Biochemist: A tyrosine in one of the target's loops nestles against the nanobody's CDR1, with acidic residues on the helices nearby. The target is a DUF3887 domain-containing protein from Massilia.

Target sequence: MMRSTMRLCCPILLAILTLSGCWLNSVEDQARKLGQRKFTPAAWGSASQVERAEMTASFLDQYDTKNFTRKDIEALLGTQTGYYDYDSNIVYVVGPDTVKNMYGKGYLLIFEANKNNGKIDKVFFDPEVQ

Starting nanobody: QVQLQESGGGLVQPGGSLRLSCAASGSDFVLPDMGWYRQDPGKGRELVALISIGGDTKYAGSVKGRFTISRDNAKNTVYLEMSSLKPEDTAVYYCNARLYLKGQSGTEFWGQGTQVTVSS

Computed backbone of the complex, before any changes:
């Protein structure tokens, strides 16, 4: 991975509006807040809900899931554990039970599928990870 | 570094069967797409079969119904079961894998090839 010293910090001008909600908060950035535990399919398969949250950043760094199908996702992450909106979406509940989502407890990690072809075109959390 | 090693090629009579295997090493994660290509002398490589990480398959028309691709994700290994072999199936068969890592999207790996010869 290439490093850039410029990220350090042109500190003043740009850094500071960063973390307060004015900032674009990518799914990858959100996942990193939950941990950076290494993902493998075996570790995920035996992991608790909280441990799965800790692996999500590693998963998203390893795999570009755009255009994956449900079968592709399930081959890596197993049977879905949550629900969001439409049956075509593939959803995993991750993180602690102190977080609430519209269907229950935990963060929903949502692989949103295009309803016409079943391929993943968006990945996000609900609720958003702060 | 991902490395692919084919095995299972050989000489077989028309109508016979072979099973090709390709094991990936140098990676501790499951490779997304794997497949088989083949090459006649003096020609480019042509697709034989592809299989996604989730098990969806695609076949060249010339082998559909006679060849079956499968994979074992735990072993990062792909197989090609070849039946009803014909002289025109004679070629070097190459294993292929594609990697869709962020920052490395579109990277391909190739094996060294295994010879399949169908001759009476």
């Amino acid at each position: 991975m290439m490093r850039s010293t410029m990220r350090l910090c042109c500190p003043i001008l740009l850094a500071i509006l960063t973390l307060s909600g004015c900032w674009l908060n990518s799914v990858e950035d959100q996942a990193r807040k939950l941990g950076q535990r290494k993902f493998t399919p075996a570790a995920w398969g035996s992991a608790s809900q909280v441990e799965r949250a800790e692996m999500t950043a590693s998963f998203l760094d390893q795999y570009d899931t755009k255009n994956f199908t449900r079968k592709d996702i399930e081959a890596l992450l197993g049977t879905q554990t949550g629900y969001y909106d439409y049956d075509s979406n593939i959803v995993y509940v991750v993180g602690p039970d102190t977080v609430k989502n519209m269907y229950g407890k935990g963060y929903l990690l949502i692989f949103e599928a295009n309803k016409n072809n079943g391929k993943i075109d968006k990945v996000f959390f609900d609720p958003e990870v702060q | 570094q991902v490395q692919l090693q084919e095995s299972g090629g050989g000489l077989v009579q028309p109508g016979g069967s072979l099973r090709l295997s390709c094991a990936a090493s140098g990676s501790d994660f499951v490779l997304p797409d794997m497949g088989w290509y083949r090459q006649d002398p003096g020609k480019g490589r042509e697709l034989v079969a592809l299989i996604s990480i989730g098990g969806d398959t695609k076949y060249a028309g010339s082998v559909k119904g006679r060849f079956t691709i499968s994979r074992d994700n735990a072993k990062n290994t792909v197989y090609l079961e070849m039946s009803s072999l014909k002289p025109e199936d004679t070629a070097v068969y190459y294993c292929n894998a594609r990697l869709y890592l962020k920052g490395q999207s579109g990277t391909e790996f190739w094996g060294q090839g295994t010879q399949v010869t169908v001759s009476s």

How should I read the results?

Structural biologist: Every structure and binding change here is a computed prediction, not an observation. Numbering is sequential along each chain, without an antibody scheme. Each variant is built on, and compared with, the baseline, our best design so far.

Biochemist: Take Val30Ile/Gly54Tyr. Val30 in CDR1 and Gly54 in CDR2 make backbone hydrogen bonds to the target's Tyr63 and Asp72, respectively.

Structural biologist: Predicted affinity falls, and no reliable pose emerges. A ring replacing glycine may crowd the helix carrying Asp72, though either mutation could be responsible.

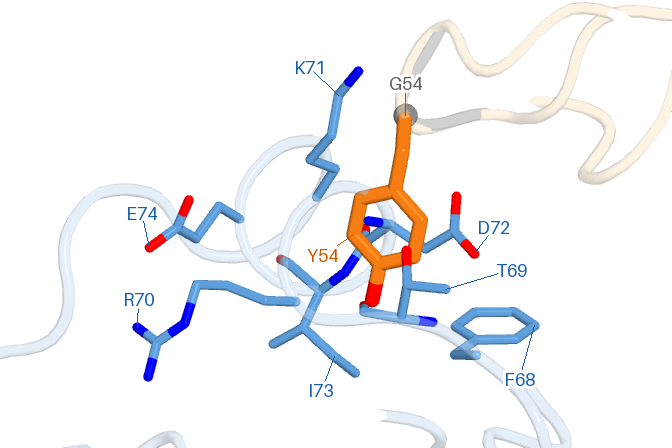
Gly54Tyr laid onto the baseline pose near target Lys71 and Asp72, with the old residue gray, the new orange and the target blue. These views use one predicted model apiece and draw its polar contacts as dashes; the discussion ignores those that don't recur across predictions.

Biochemist: And Phe29Leu/Leu101Ile? Phe29 rests against target Tyr63, and Leu101 in CDR3 against target Gln62.

Structural biologist: Predicted binding is essentially unchanged, so the baseline stays. Leu29 touches both Gln62 and Tyr63, while Ile101 has no consistent partner. The gain and loss may cancel.

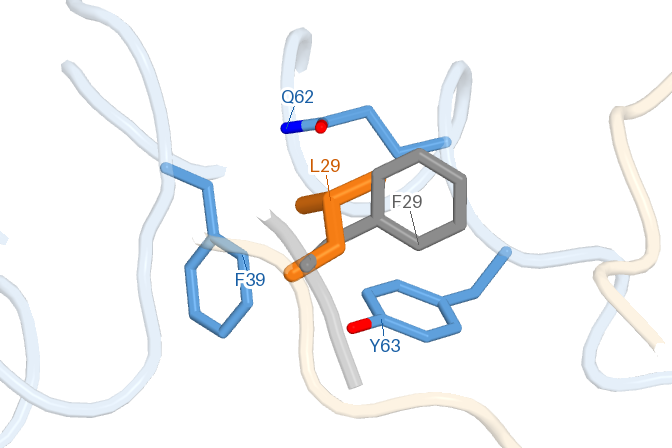
Phe29Leu beside target Phe39, Gln62 and Tyr63.

Biochemist: What about Ile53Arg/Tyr100Thr/Leu101His? Ile53 lies against the target's Asp72 and Leu76, Tyr100 pairs its backbone with target Asp64, and Leu101 meets Gln62.

Structural biologist: The calculation disfavors it and finds no convincing pose. Arginine may suit the greasy Leu76 poorly, but the mutations cannot be separated.

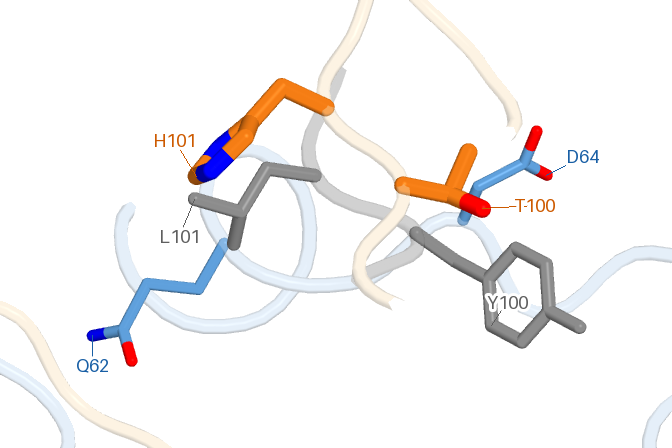
Tyr100Thr/Leu101His laid onto the baseline pose near target Gln62 and Asp64.

Biochemist: Arg98Lys changes a CDR3 residue with no regular target contact.

Structural biologist: The calculation is indifferent, and Arg98 stays. Lysine keeps the charge and doesn't engage the target either, which probably explains it.

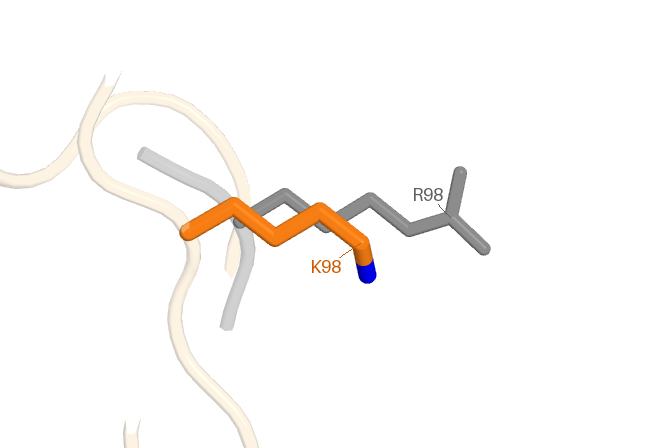
Arg98Lys, with no target residue close enough to draw.

Biochemist: How about Ser52Gly/Gly54Arg/Gly55Arg? Ser52 and the Gly54 backbone hydrogen-bond to target Asp72, while Gly55 has no stable partner.

Structural biologist: It is predicted to bind worse, with its placement uncertain. Arginines might seem attractive near an aspartate, but losing the serine hydroxyl and two flexible glycines may dismantle the turn that holds it.

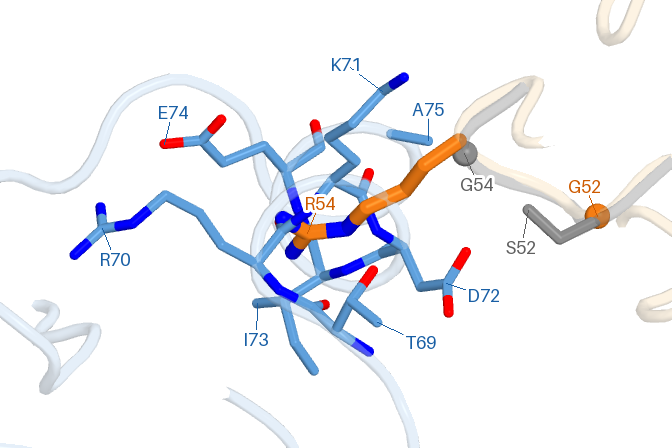
Ser52Gly/Gly54Arg laid onto the baseline pose near target Lys71, Asp72 and Ala75.

Biochemist: Consider Phe29Leu/Tyr100Asn/Leu101Phe, at the residues meeting the target's Tyr63, Asp64 and Gln62, respectively.

Structural biologist: Predicted affinity rises, and this becomes the baseline. Leu29 sits against target Thr40 and Gln62. Asn100 only grazes the stretch from Gln62 to Asp64, and Phe101 brushes Asp61 and Gln62. Such light contacts don't explain the gain.

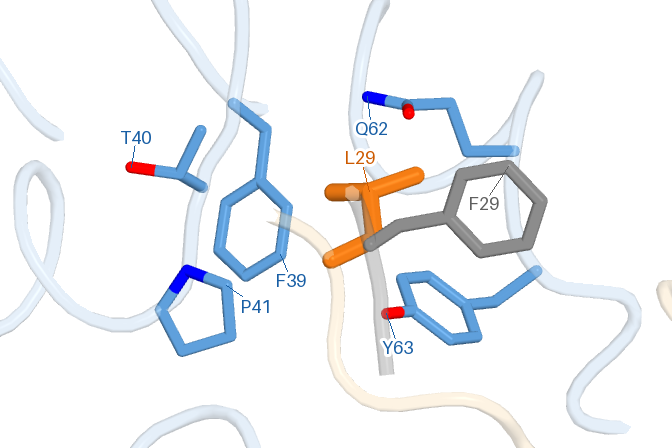
Phe29Leu near target Thr40, Gln62 and Tyr63.

Biochemist: Then Leu29Phe/Val30Ala? Leu29 has those contacts with Thr40 and Gln62. Val30 now touches target Pro41 and Leu76, besides its backbone bond to Tyr63.

Structural biologist: That pair is computed to be unfavorable. Without a trustworthy pose, I can't say why, or blame either mutation alone.

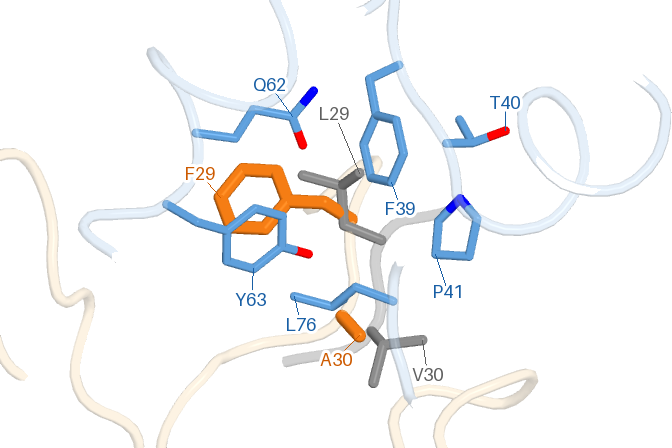
Leu29Phe/Val30Ala near target Thr40, Pro41, Gln62, Tyr63 and Leu76.

Biochemist: What of Leu29Phe/Leu31Phe? Leu29 starts from the same place, and Leu31, also in CDR1, has no lasting target contact.

Structural biologist: The calculation favors it, and both mutations carry forward. Phe29 lies against the target's Gln62 and Tyr63, while Phe31 stays out of the interface. It might shape the loop from within, but neither mutation is isolated.

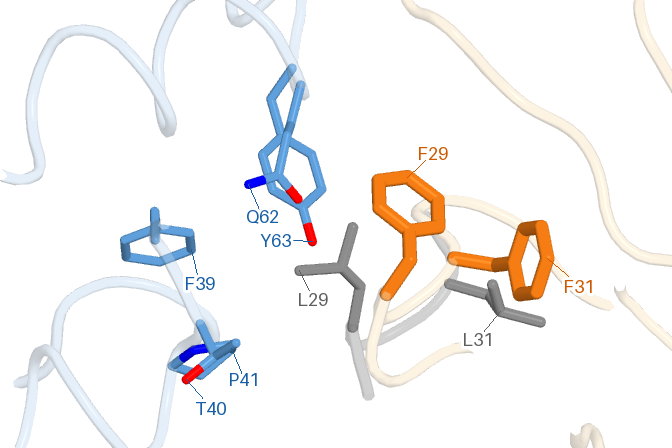
Leu29Phe/Leu31Phe near target Thr40, Gln62 and Tyr63.

Biochemist: Phe29Tyr adds a hydroxyl to that ring beside Gln62 and Tyr63.

Structural biologist: It is predicted to boost binding and joins the baseline. Tyr29 keeps both contacts and adds a hydrogen bond to the backbone of target Gln62. That bond is the likely source, since it comes without sacrificing the packing.

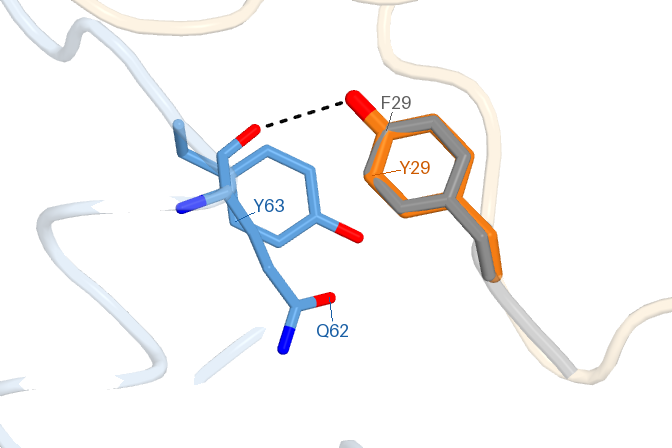
Phe29Tyr beside target Gln62 and Tyr63.

Biochemist: What does Gly54Asn do, where the glycine backbone bonds to target Asp72?

Structural biologist: Predicted affinity falls sharply. Asn54 touches the target's Lys71 and Asp72 and hydrogen-bonds to the latter, but binder Ser52 loses its own bond to Asp72. A side chain here seems to disturb the existing arrangement, and glycine may allow a backbone shape that others resist.

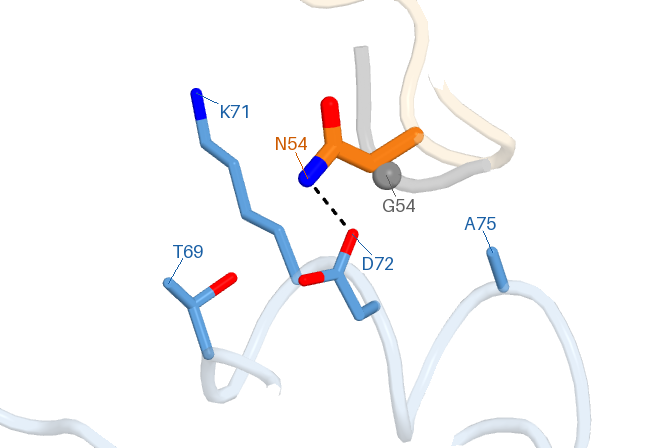
Gly54Asn near target Lys71, Asp72 and Ala75.

Biochemist: And Ile53Phe/Gly54Ser? Ile53 lies along the target's Asp72, Ala75 and Leu76, next to that same glycine.

Structural biologist: This is predicted to bind far worse. Phe53 additionally reaches target Phe68, and Ser54 touches Lys71 and bonds to Asp72, yet the Ser52 bond disappears again. The echo of Gly54Asn suggests even serine is too much, though Phe53 may contribute.

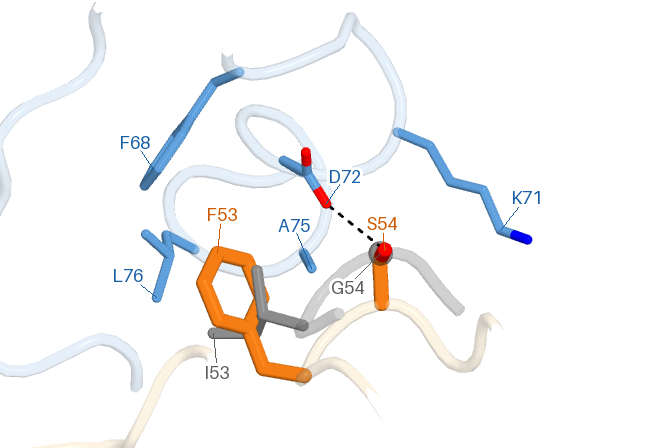
Ile53Phe/Gly54Ser near target Phe68, Lys71, Asp72, Ala75 and Leu76.

Biochemist: Tyr29Asn/Gly54Trp alters both the ring at target Gln62 and Tyr63 and the glycine at Asp72.

Structural biologist: The calculation strongly disfavors it, and yields no dependable pose. Asparagine probably cannot replace the ring's packing, and tryptophan puts great bulk where smaller side chains already appear unwelcome.

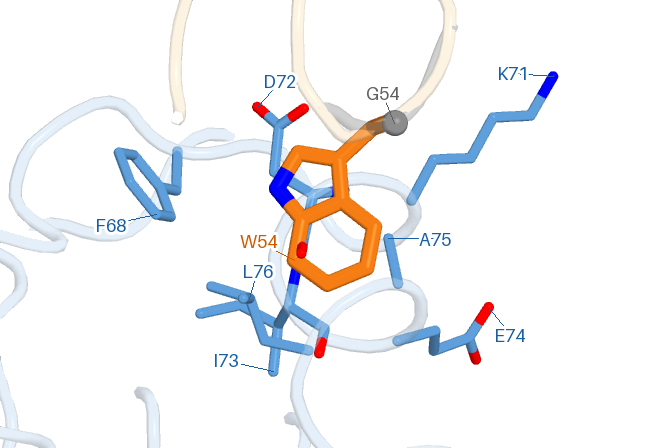
Gly54Trp laid onto the baseline pose near target Phe68, Lys71, Asp72 and Ala75.

Biochemist: What about Val30Pro? The valine currently touches target Pro41 and keeps its backbone bond to Tyr63.

Structural biologist: It is predicted to diminish binding greatly. Pro30 retains both interactions and also meets target Leu76, so the contacts don't account for it. Proline's rigid backbone might strain CDR1.

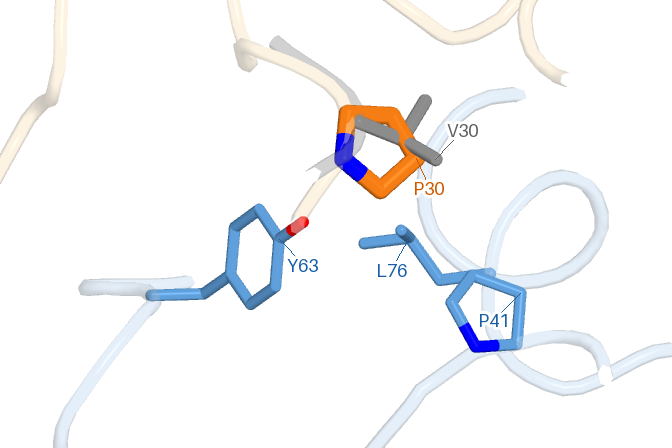
Val30Pro among target Pro41, Tyr63 and Leu76.

Biochemist: Take Asp28Asn/Tyr29Phe. The binder's Asp28 forms a salt bridge with target Lys38, and Tyr29 bonds to the Gln62 backbone.

Structural biologist: Predicted affinity falls a long way. Neutral Asn28 has no firm contact, and Phe29 keeps its packing but lacks the hydrogen bond. Binder Asn100 also loses a contact it has by now with target Phe68. Phe29Tyr already points to the hydroxyl's value, and the missing salt bridge probably adds to the cost.

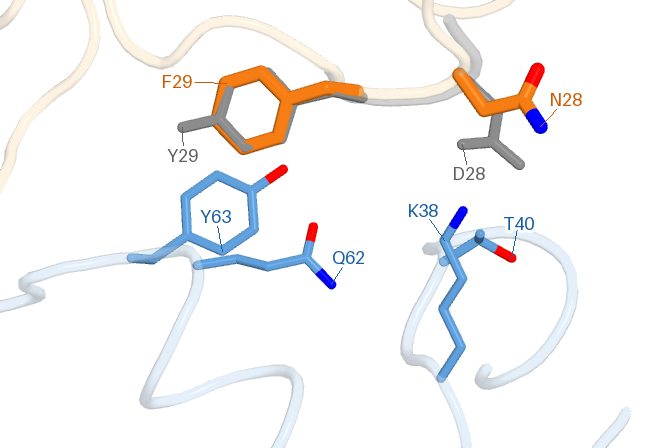
Asp28Asn/Tyr29Phe near target Lys38, Thr40, Gln62 and Tyr63.

Biochemist: And Val30Glu, at the valine by target Pro41 and Tyr63?

Structural biologist: That is computed to be highly unfavorable, with no credible docking. A carboxylate would likely give up water in these largely nonpolar surroundings without a compensating partner.

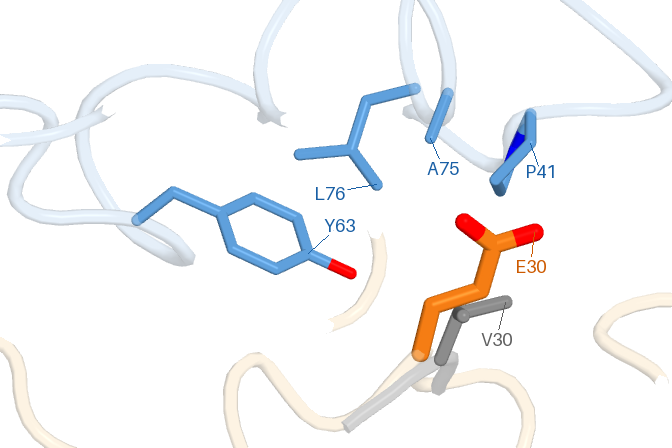
Val30Glu laid onto the baseline pose near target Pro41, Tyr63, Ala75 and Leu76.

Biochemist: How does Pro32Ile/Asp56Glu fare? Pro32 in CDR1 sits against the target's Tyr63 and Phe68. Asp56 in CDR2, originally paired with target Lys71, now lies near the like-charged Asp72.

Structural biologist: It is predicted to bind much worse. Ile32 keeps Phe68 but loses Tyr63, Glu56 has no settled contact, and binder Asn100 stops resting against target Asp64. I suspect proline's fit against the aromatic rings matters more than easing the repulsion, though the pair leaves that open.

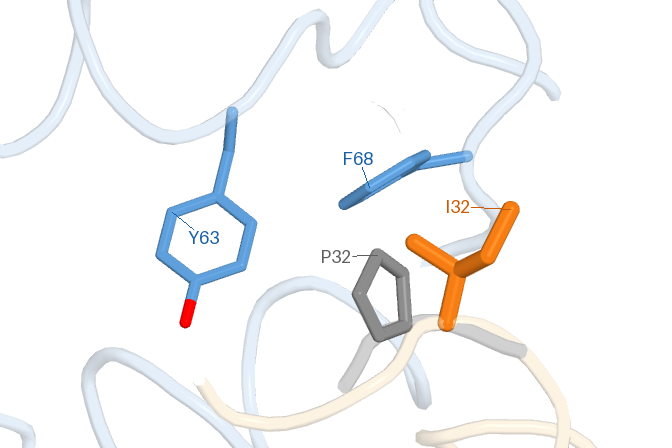
Pro32Ile beside target Tyr63 and Phe68.

Biochemist: What of Ser52Asp/Phe101Leu? Ser52 hydrogen-bonds to target Asp72, and Phe101 leans on target Gln62.

Structural biologist: The calculation heavily disfavors it. Leu101 still touches Gln62, but Asp52 trades the hydrogen bond for a negative charge beside Asp72. That repulsion is the likelier cause.

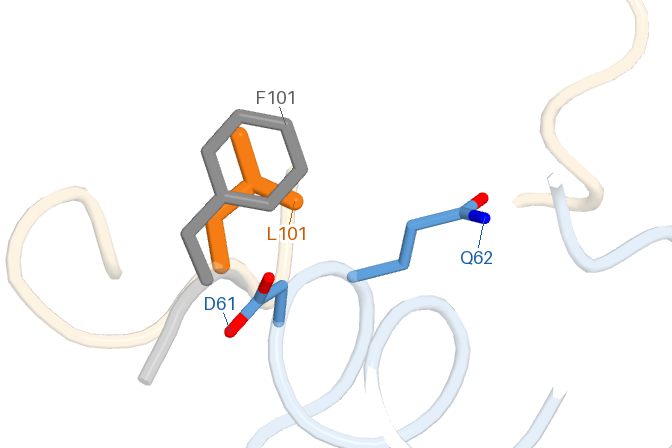
Phe101Leu near target Asp61 and Gln62.

Biochemist: And Val30Ala/Phe101Arg? Val30 meets the target's Pro41 and Tyr63, and Phe101 its Gln62.

Structural biologist: Predicted affinity rises, making this the baseline. Ala30 gives up Pro41 but keeps the backbone bond to Tyr63. Arg101 still lies against Gln62 and adds a salt bridge with target Asp61. The bridge is a plausible reason, especially as Val30Ala also appears in a disfavored pair, but neither mutation is tested alone.

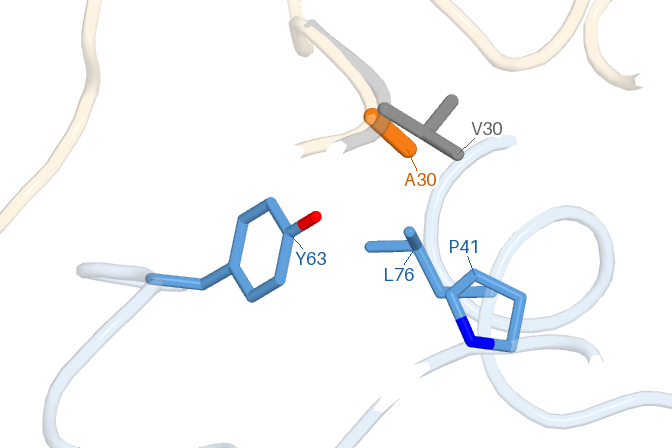
Val30Ala near target Pro41, Tyr63 and Leu76.

Biochemist: Which design comes out best overall?

Structural biologist: That last one, carrying Phe29Tyr/Val30Ala/Leu31Phe/Tyr100Asn/Leu101Arg relative to the start. It is predicted to bind far better, with a confidently modelled interface.

Final nanobody: QVQLQESGGGLVQPGGSLRLSCAASGSDYAFPDMGWYRQDPGKGRELVALISIGGDTKYAGSVKGRFTISRDNAKNTVYLEMSSLKPEDTAVYYCNARLNRKGQSGTEFWGQGTQVTVSS

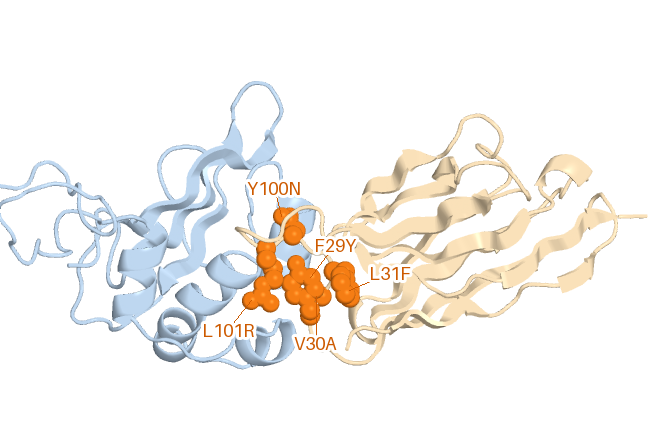
The final complex, with the target pale blue, the binder pale orange and side chains that differ from the start as orange spheres.

Biochemist: So what does this target want from a binder?

Structural biologist: Around the target's Gln62 and Tyr63, the predictions favor a binder tyrosine at 29 that both packs and hydrogen-bonds, and a small nonpolar residue at 30 that preserves the backbone bond. Binder Pro32 fits against target Tyr63 and Phe68, while Asn100 bonds to the backbone of target Asp64.

At target Asp72, they favor keeping the binder's Ser52 and Gly54, with Ile53 along the neighboring Ala75 and Leu76. The favored design also matches charges: binder Asp28 with target Lys38, Arg101 with target Asp61, and Lys102, never varied, with target Glu28.

The predictions argue against proline or glutamate at 30 and, less directly, an acid at 52 or losing the charge at 28. Above all, avoid a side chain at 54: every variant with one is disfavored, even when it makes new contacts.